The target is dihydrofolate reductase from Insolitispirillum peregrinum.

Target sequence: MGGQVILMIATSLDGYIADSAGGVAWLEPFDSEEVGMAAFLAVVDVVVLGRRTYDQLRAMDEPWPYAGKRVEVLTRRPLDDSPPPGVRATGDVQATVRQARQAGRTVWICGGRSVIAPLLAAGLIDEVELYTVPVILGRGIPLWEPGAQRYRWNLLSVEGFRNGLVRSCYQPRNEEQTGFC

Starting minibinder sequence: SGAARYLRRQLRRLIKKYDLSDDEAKAARKKLEKMLKRMDENDDDDEGSSFSMVMVLVPMLESFIERLKQ

The two are predicted to dock like this:
């Protein structure tokens, strides 16, 4: 099969990816071993990151977590002088992802919203793997930006975990629906 | 921050999982506090980066612990 562009991310029951205090304590039920994060990463060829996530990972002074993968960092500024192998800047995330998809590569949209929104609008998200965390945050940073465009999706699968997480997977409905905004 | 509370809880789990000595646990705590400081120095309003960081920070800490035990 050709390439696939996957948005894999967690939200609260009420649809937020971060609380208004910027904390991640609400993600406590999330256990990367239980949900098979290593197996997911094993099939990913390209990771798409925002600039701030890139900078934070670099500041950790640890081995690069995406060794062996192409990493595309959405930014208009040059990266540091010695980026990890396979890492490059892109100012056009839509063109970058379209090319990777056409080359048959599996792309993980790692986030954040600045990366997700243009890819959704361009119809470039082939699958959403959503982990719903059993908490209502009440406010925070929503996964989806408000807008007039509606996007219709088909359910592929649902899996519940003992810790209360639910993984649901969706693919776009293949109709006249296009990702224009 | 919420990230600090979560990661400290995960460190306590890893200390038990790897049966770290007192000196090893002290080194792992010091590493975690450095990681947390670097997160705070880069104020992150990017809504996806907190989730992205959680997905890699525990494996990073676990890898550090594995290297420490070698």
């Amino acid at each position: 099969m050709g390439g696939q562009v996957i948005l894999m991310i967690a939200t609260s029951l009420d649809g937020y990816i971060a609380d208004s205090a910027g904390g991640v304590a609400w993600l406590e039920p999330f256990d990367s071993e239980e949900v098979g994060m290593a197996a997911f990463l094993a099939v990913v060829d390209v990771v798409v990151l925002g600039r701030r996530t890139y900078d934070q990972l670099r500041a950790m002074d640890e081995p690069w977590p995406y060794a062996g993968k192409r990493v595309e960092v959405l930014t208009r500024r040059p990266l540091d002088d010695s980026p990890p192998p396979g890492v490059r800047a892109t100012g056009d995330v839509q063109a970058t992802v379209r090319q990777a998809r056409q080359a048959g590569r599996t792309v993980w949209i790692c986030g954040g919203r600045s990366v997700i929104a243009p890819l959704l609008a361009a119809g470039l998200i082939d699958e959403v793997e959503l982990y719903t965390v059993p908490v209502i945050l009440g406010r925070g940073i929503p996964l989806w930006e408000p807008g007039a465009q509606r996007y219709r999706w088909n359910l592929l699968s649902v899996e519940g975990f003992r810790n209360g997480l639910v993984r649901s997977c969706y693919q776009p409905r293949n109709e006249e629906q296009t990702g224009f905004c | 921050s919420g990230a600090a509370r979560y990661l400290r809880r995960q460190l306590r789990r890893l200390i038990k999982k790897y049966d770290l000595s007192d000196d090893e646990a002290k080194a792992a705590r010091k590493k975690l506090e450095k990681m947390l400081k670097r997160m705070d120095e880069n104020d992150d309003d990017d809504e996806g980066s907190s989730f992205s960081m959680v997905m890699v920070l525990v494996p990073m800490l676990e890898s550090f612990i594995e290297r420490l035990k070698q």

All structures and outcomes here are computed rather than measured, with each effect judged by comparing predicted interfaces.

## Variant 1: F51L

Binder F51, in helix 3, rests against target M8, I9, A10, L27 and F30. Swapping it for leucine is predicted to be damaging, so the starting design remains the running best. The variant yields no reliable bound structure to inspect, but leucine probably fills this hydrophobic pocket less well than a flat aromatic ring.

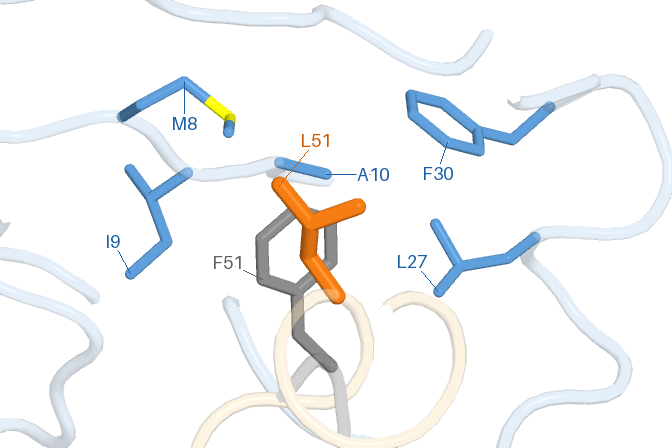
F51L, with the old side chain gray, the new one orange, and target M8, I9, A10, L27 and F30 blue. Only one of the repeated predictions is pictured each time, with dashes for its possible hydrogen bonds; the description keeps to bonds found in a majority of the models.

## Variant 2: D46E + S49P

In the binder loop before helix 3, D46 contacts target R52, while S49 grazes target T53 and Q56. The pair is predicted to be tolerated, without gain, and is not kept. E46 finds no stable partner and P49 only brushes target G22 and V24. Binder D45 forms a salt bridge with R52, which may make up for the lost contact.

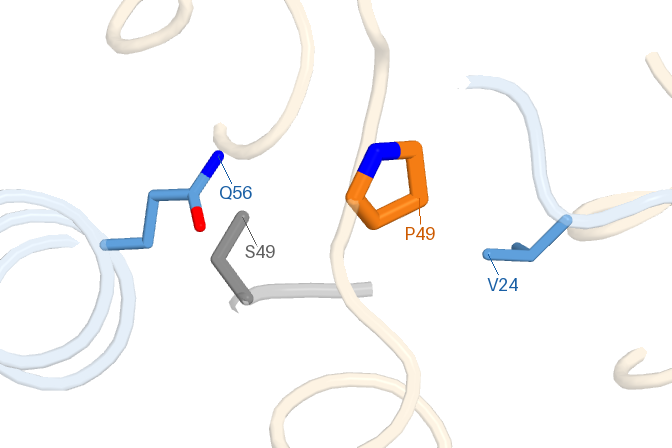
S49P near target V24 and Q56, with the old binder overlaid on the new pose.

## Variant 3: S50P + S52G

Binder S50, in the loop, skims target G22 and V24. S52, in helix 3, touches target C110 and hydrogen-bonds to its backbone. Computed binding goes up, making this the running best.

P50 lies against target A18, G52 gives up the hydrogen bond, and binder D46 gains backbone hydrogen bonds with target R113 and S114. A rigid proline and a tiny glycine flanking F51 may help this segment fit, though their effects cannot be separated.

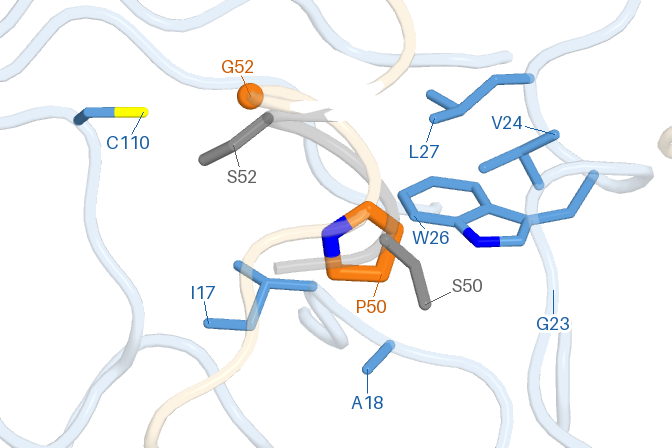
S50P + S52G among target residues including A18, V24, L27 and C110.

## Variant 4: Q10E + P59Y

Neither binder Q10 in helix 1 nor P59 in helix 3 has a lasting target contact. The combination is predicted to be advantageous and is carried forward.

Y59 covers target M37, A38, L41 and P65. E10 hydrogen-bonds to target S32, despite the like charge of nearby D31, and binder R13 gains a salt bridge with D31. Filling a hydrophobic patch while removing a proline from a helix is an attractive explanation, but E10 may contribute too.

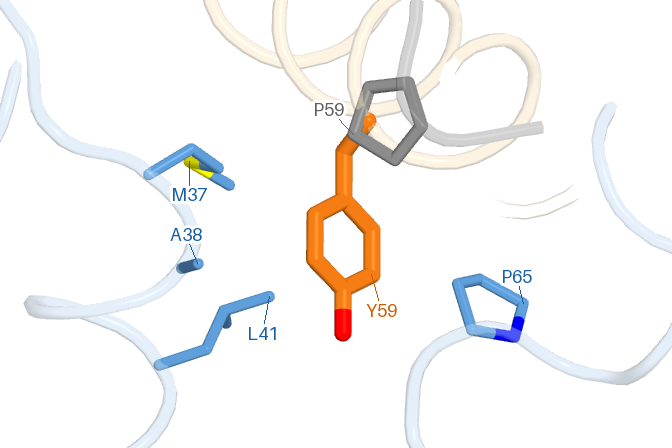
P59Y beside target M37, A38, L41 and P65.

## Variant 5: S49V

Binder loop residue S49 now makes only glancing contact with target I17 and G112. With valine here, computed binding goes up, and the substitution is kept.

V49 itself merely brushes target G22 and V24. However, binder E47 gains hydrogen bonds to the backbone of target R113 and S114, and binder P50 meets target G111. The benefit looks indirect, perhaps because the branched side chain favors a loop shape that positions its neighbors better.

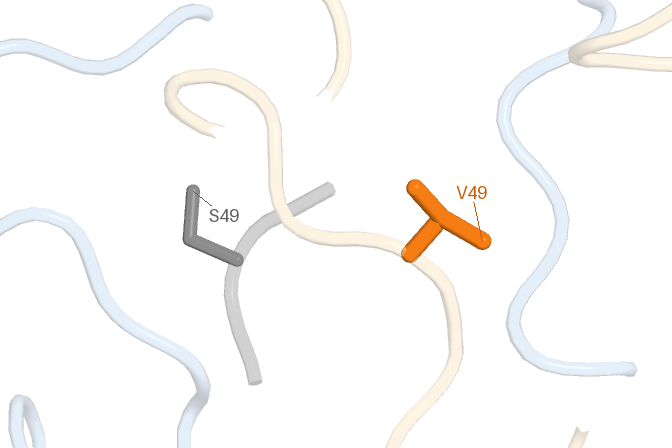
S49V with the old binder overlaid on the new pose and no target residue close enough to draw.

## Variant 6: D43Y + Y59V

Binder D43, in the loop, hydrogen-bonds through its backbone to target R52, and Y59 covers target M37, A38 and L41. Together the substitutions are predicted to be damaging, and both are dropped.

Y43 hydrogen-bonds to the backbone of target G22, while V59 reaches only M37. Valine is probably too short for this patch and is also a poor helix former, although D43Y could share the blame.

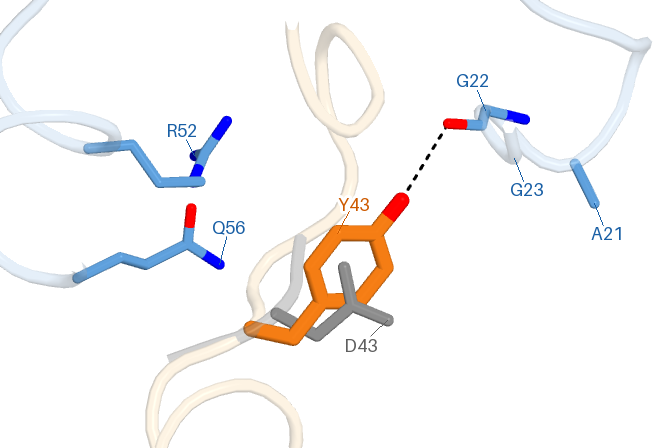
D43Y near target A21, G22, G23, R52 and Q56.

## Variant 7: Y6K + R13I

In helix 1, binder Y6 leans on target L27 and F30 and hydrogen-bonds to the backbone of F30 and S32. R13 forms salt bridges with target D31 and E33 and a hydrogen bond with S32. Computed binding goes down, leaving the running best unchanged.

K6 still touches L27 and bonds to the target backbone, but I13 has no persistent contact. Losing the aromatic ring and removing a positive charge opposite an acidic patch could each be costly.

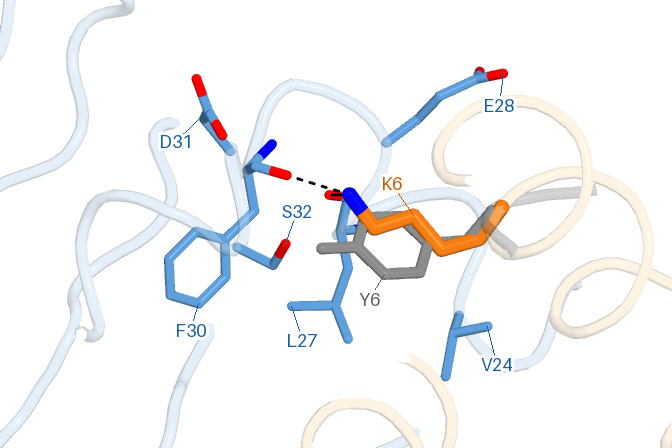
Y6K alongside target L27, E28, F30 and S32.

## Variant 8: R9K + R38Q + F64M

Binder R9 (helix 1) touches target E28 and hydrogen-bonds to the backbone of E28 and F30. R38 (helix 2) contacts target A59 and M60, and F64 (helix 3) contacts target E62. The set is predicted to be tolerated, but it brings no improvement and is left behind.

K9 preserves the backbone hydrogen bonds, Q38 still meets A59, and M64 still meets target E62. The replacements appear to do much the same jobs as the originals.

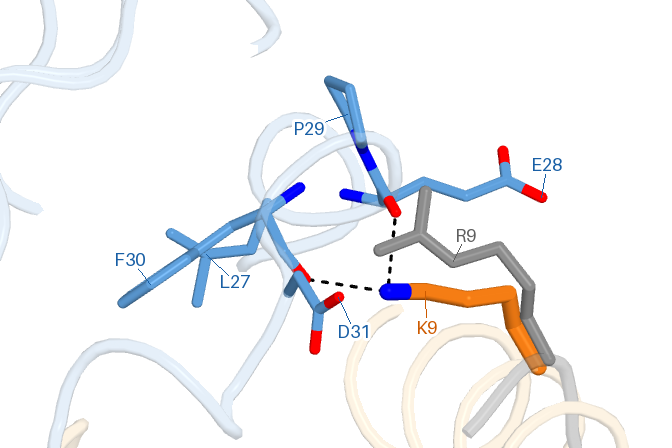
R9K beside the target stretch from L27 to D31.

## Variant 9: M35L + M39Q

In helix 2, binder M35 rests on target M60, and the backbone of M39 hydrogen-bonds to target Q56. The prediction is that this pair is damaging, so it is discarded.

L35 retains the contact with target M60, whereas Q39 hardly reaches Q56. A salt bridge from binder K34 to target D61 also disappears. Helix 2 may sit less snugly, but neither substitution can be singled out.

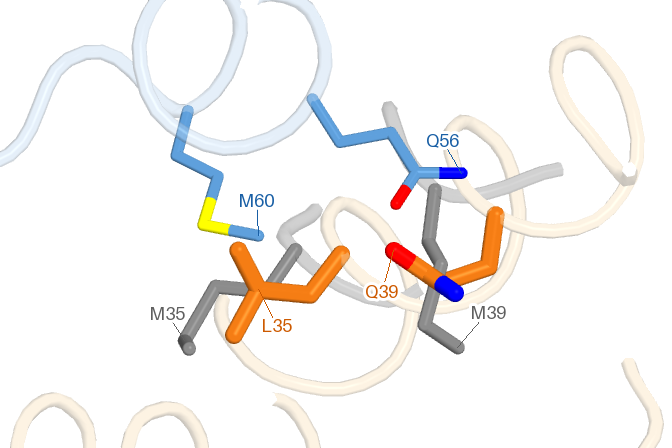
M35L + M39Q opposite target Q56 and M60.

## Variant 10: V56T

Binder V56, in helix 3, nestles against target P65, Y66 and W108. Threonine is predicted to be advantageous and joins the running best.

T56 stays against P65 and Y66 and adds a hydrogen bond to Y66. Threonine has nearly the shape of valine, with a hydroxyl in place of one methyl, so it likely satisfies the tyrosine while preserving most of the fit.

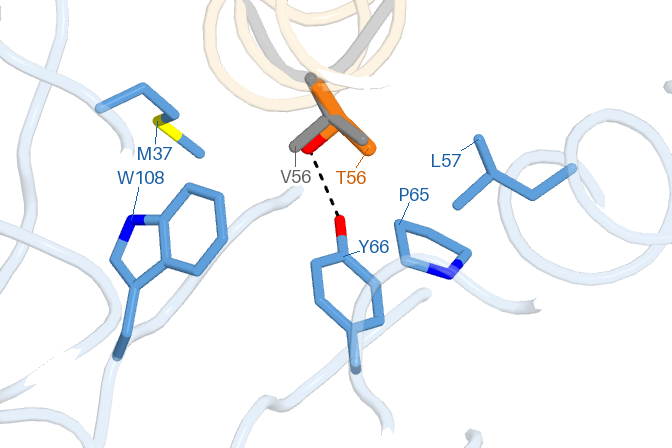
V56T among target M37, L57, P65, Y66 and W108.

## Variant 11: G2A + L57V

Binder G2, near the N terminus, lightly touches target V24 and A25, while binder L57 in helix 3 contacts target M60. Computed binding is essentially unchanged, and neither substitution is adopted.

A2 sits more firmly against V24 and A25, and V57 keeps the contact with target M60. These modest size changes may matter little, or their effects may cancel.

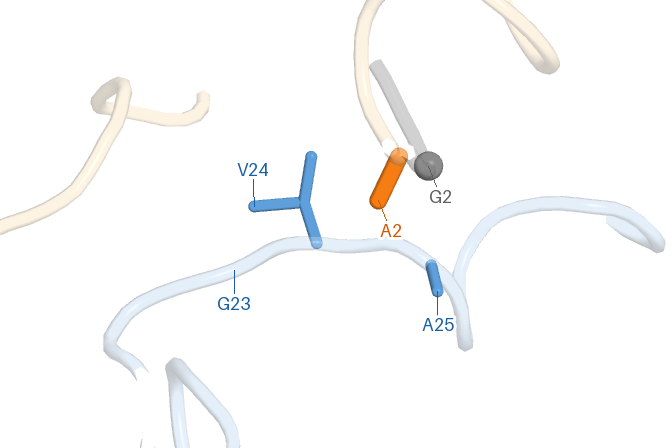
G2A next to target G23, V24 and A25.

## Variant 12: R9K + M35V

Binder R9 touches target E28 and bonds to the backbone of E28 and F30, and binder M35 lies on target M60. Here computed binding goes up, and both substitutions are retained.

K9 reproduces the arginine's contacts. Binder V35 still touches target M60 and adds a hydrogen bond from its backbone to target Q56, while binder G2 gains a backbone hydrogen bond with target V24. The compact valine may let helix 2 settle differently. R9K also appeared in neutral variant 8, but its different companions there leave the credit uncertain.

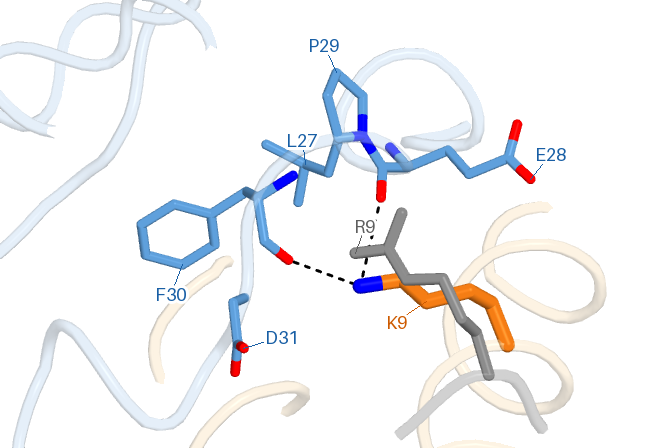
R9K near target E28 and F30.

## Variant 13: R38K + N42L + D46G

Binder R38 contacts target Q56 and A59. In the loop, N42 just reaches target R52, and D46 grazes target R113 and I141. These substitutions are predicted to be advantageous together and give a new running best.

L42 lies across target R52, D55 and Q56, K38 keeps A59, and G46 only skims I141. Leucine can bury surface against the carbon portions of polar side chains, which is a plausible source of the gain, though it is not tested alone.

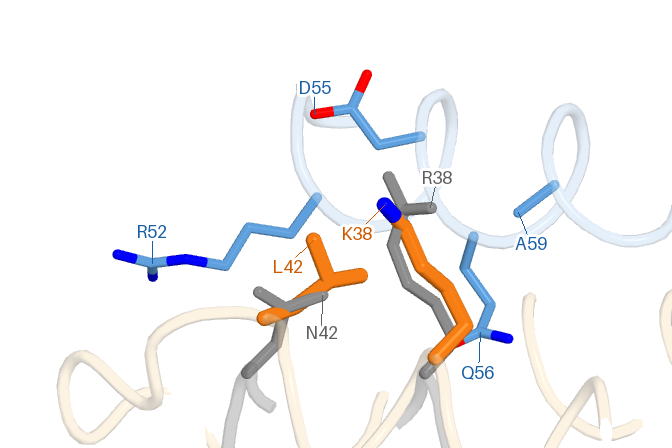
R38K + N42L facing target R52, D55, Q56 and A59.

## Variant 14: G2M + F51Y

Binder G2 makes a backbone hydrogen bond with target V24, and F51 occupies the pocket of target M8, I9, A10, L27 and F30. Computed binding goes down sharply, and the variant is set aside.

M2 keeps its hydrogen bond and adds contact with target G22 and G23. Y51 loses F30 and reaches target V35 and Y131. Its hydroxyl may be costly to bury or may displace the ring. That would fit the sensitivity seen with F51L, although G2M cannot be excluded.

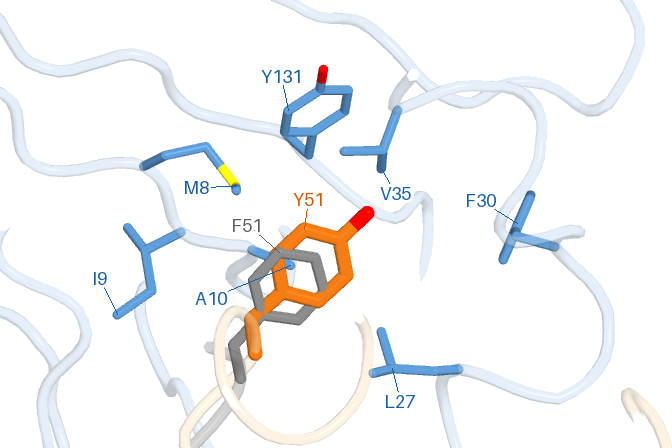
F51Y among target M8, I9, A10, L27, F30, V35 and Y131.

## Variant 15: M55L

Binder M55, in helix 3, touches target F30, S32, V35 and M37. Leucine is predicted to be tolerated; with no clear gain, methionine stays. L55 loses S32 but keeps the hydrophobic partners, suggesting that either nonpolar side chain can serve here.

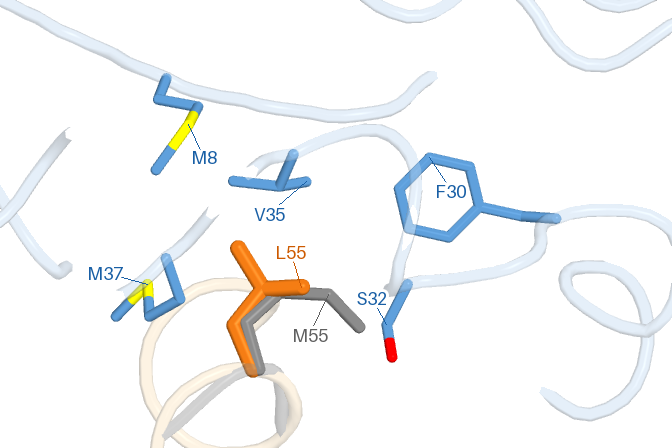
M55L beside target M8, F30, S32, V35 and M37.

## Variant 16: D44L + T56E

Binder loop residue D44 is in slight contact with target A21 and R52. T56 sits against target L57, P65 and Y66 and hydrogen-bonds to Y66. The pair is predicted to be severely damaging and is not carried forward.

No dependable bound structure emerges, so the new contacts are unknown. Forcing a longer, charged side chain into the largely hydrophobic site around T56 is the likelier problem, but D44L is not tested separately.

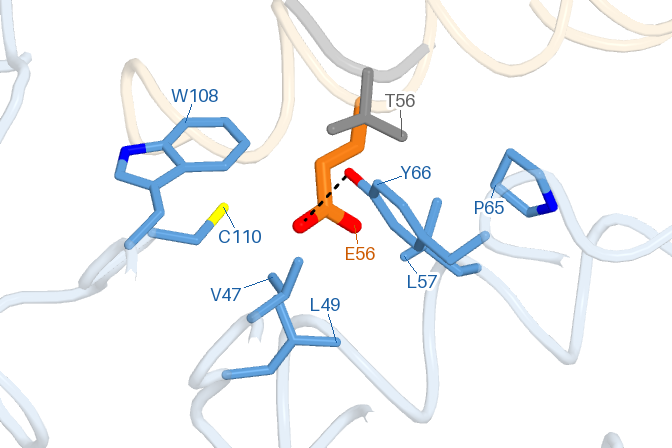
T56E with target residues including L57, P65, Y66 and W108.

## Variant 17: R13D + G46I + M53S

Binder R13 pairs with target D31 and E33 and hydrogen-bonds to S32. G46 skims target I141, and M53 in helix 3 lies against target T53 and Q56. Computed binding goes down by a large margin, so the running best stands.

D13 has no stable contact, I46 still only grazes I141, and S53 keeps T53 but loses Q56. Placing a negative charge opposite an acidic patch probably hurts, consistent with variant 7, and the smaller residue 53 may add to the loss.

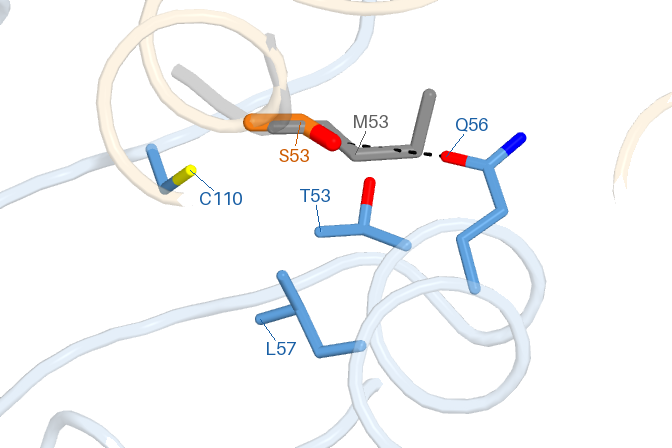
M53S near target T53, Q56, L57 and C110.

## What the predictions favor

The overall best is variant 13, which combines R9K + Q10E + M35V + R38K + N42L + D46G + S49V + S50P + S52G + V56T + P59Y. Its predicted binding is far better than that of the starting design, and its interface is modelled with confidence.

Final sequence: SGAARYLRKELRRLIKKYDLSDDEAKAARKKLEKVLKKMDELDDDGEGVPFGMVMTLVYMLESFIERLKQ

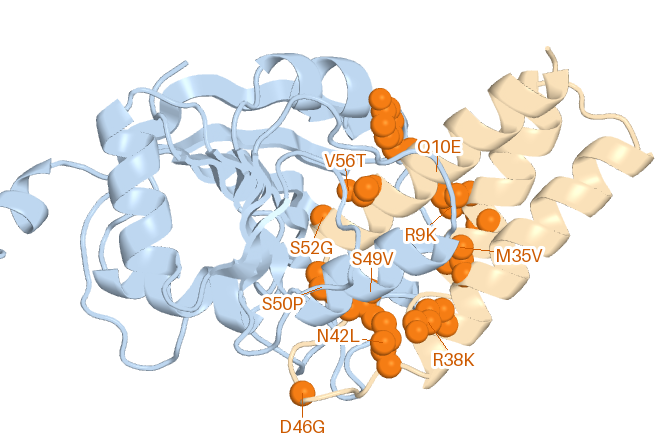
The final complex, with the target pale blue, the binder pale orange, and side chains that differ from the start as orange spheres.

The predictions favor a closely fitted helix 3. They prefer phenylalanine at binder position 51, in the pocket of target M8, I9, A10, L27 and F30, and accept methionine or leucine at 55. Position 56 suits a compact threonine that bonds to target Y66, and 59 suits a large tyrosine over target M37, A38 and L41.

On helix 1, the favored designs keep an aromatic residue at 6, lysine or arginine at 9 for the target backbone, and arginine at 13 facing target D31 and E33. Helix 2 and the following loop do well with binder V35 against target M60, L42 across target R52, D55 and Q56, and binder V49, P50 and G52 leading into the pocket.

The clearest substitution to avoid is leucine at 51. Tyrosine at 51, glutamate at 56, valine at 59 and loss of the positive charge at 13 also look unfavorable, though each was tried only alongside other substitutions.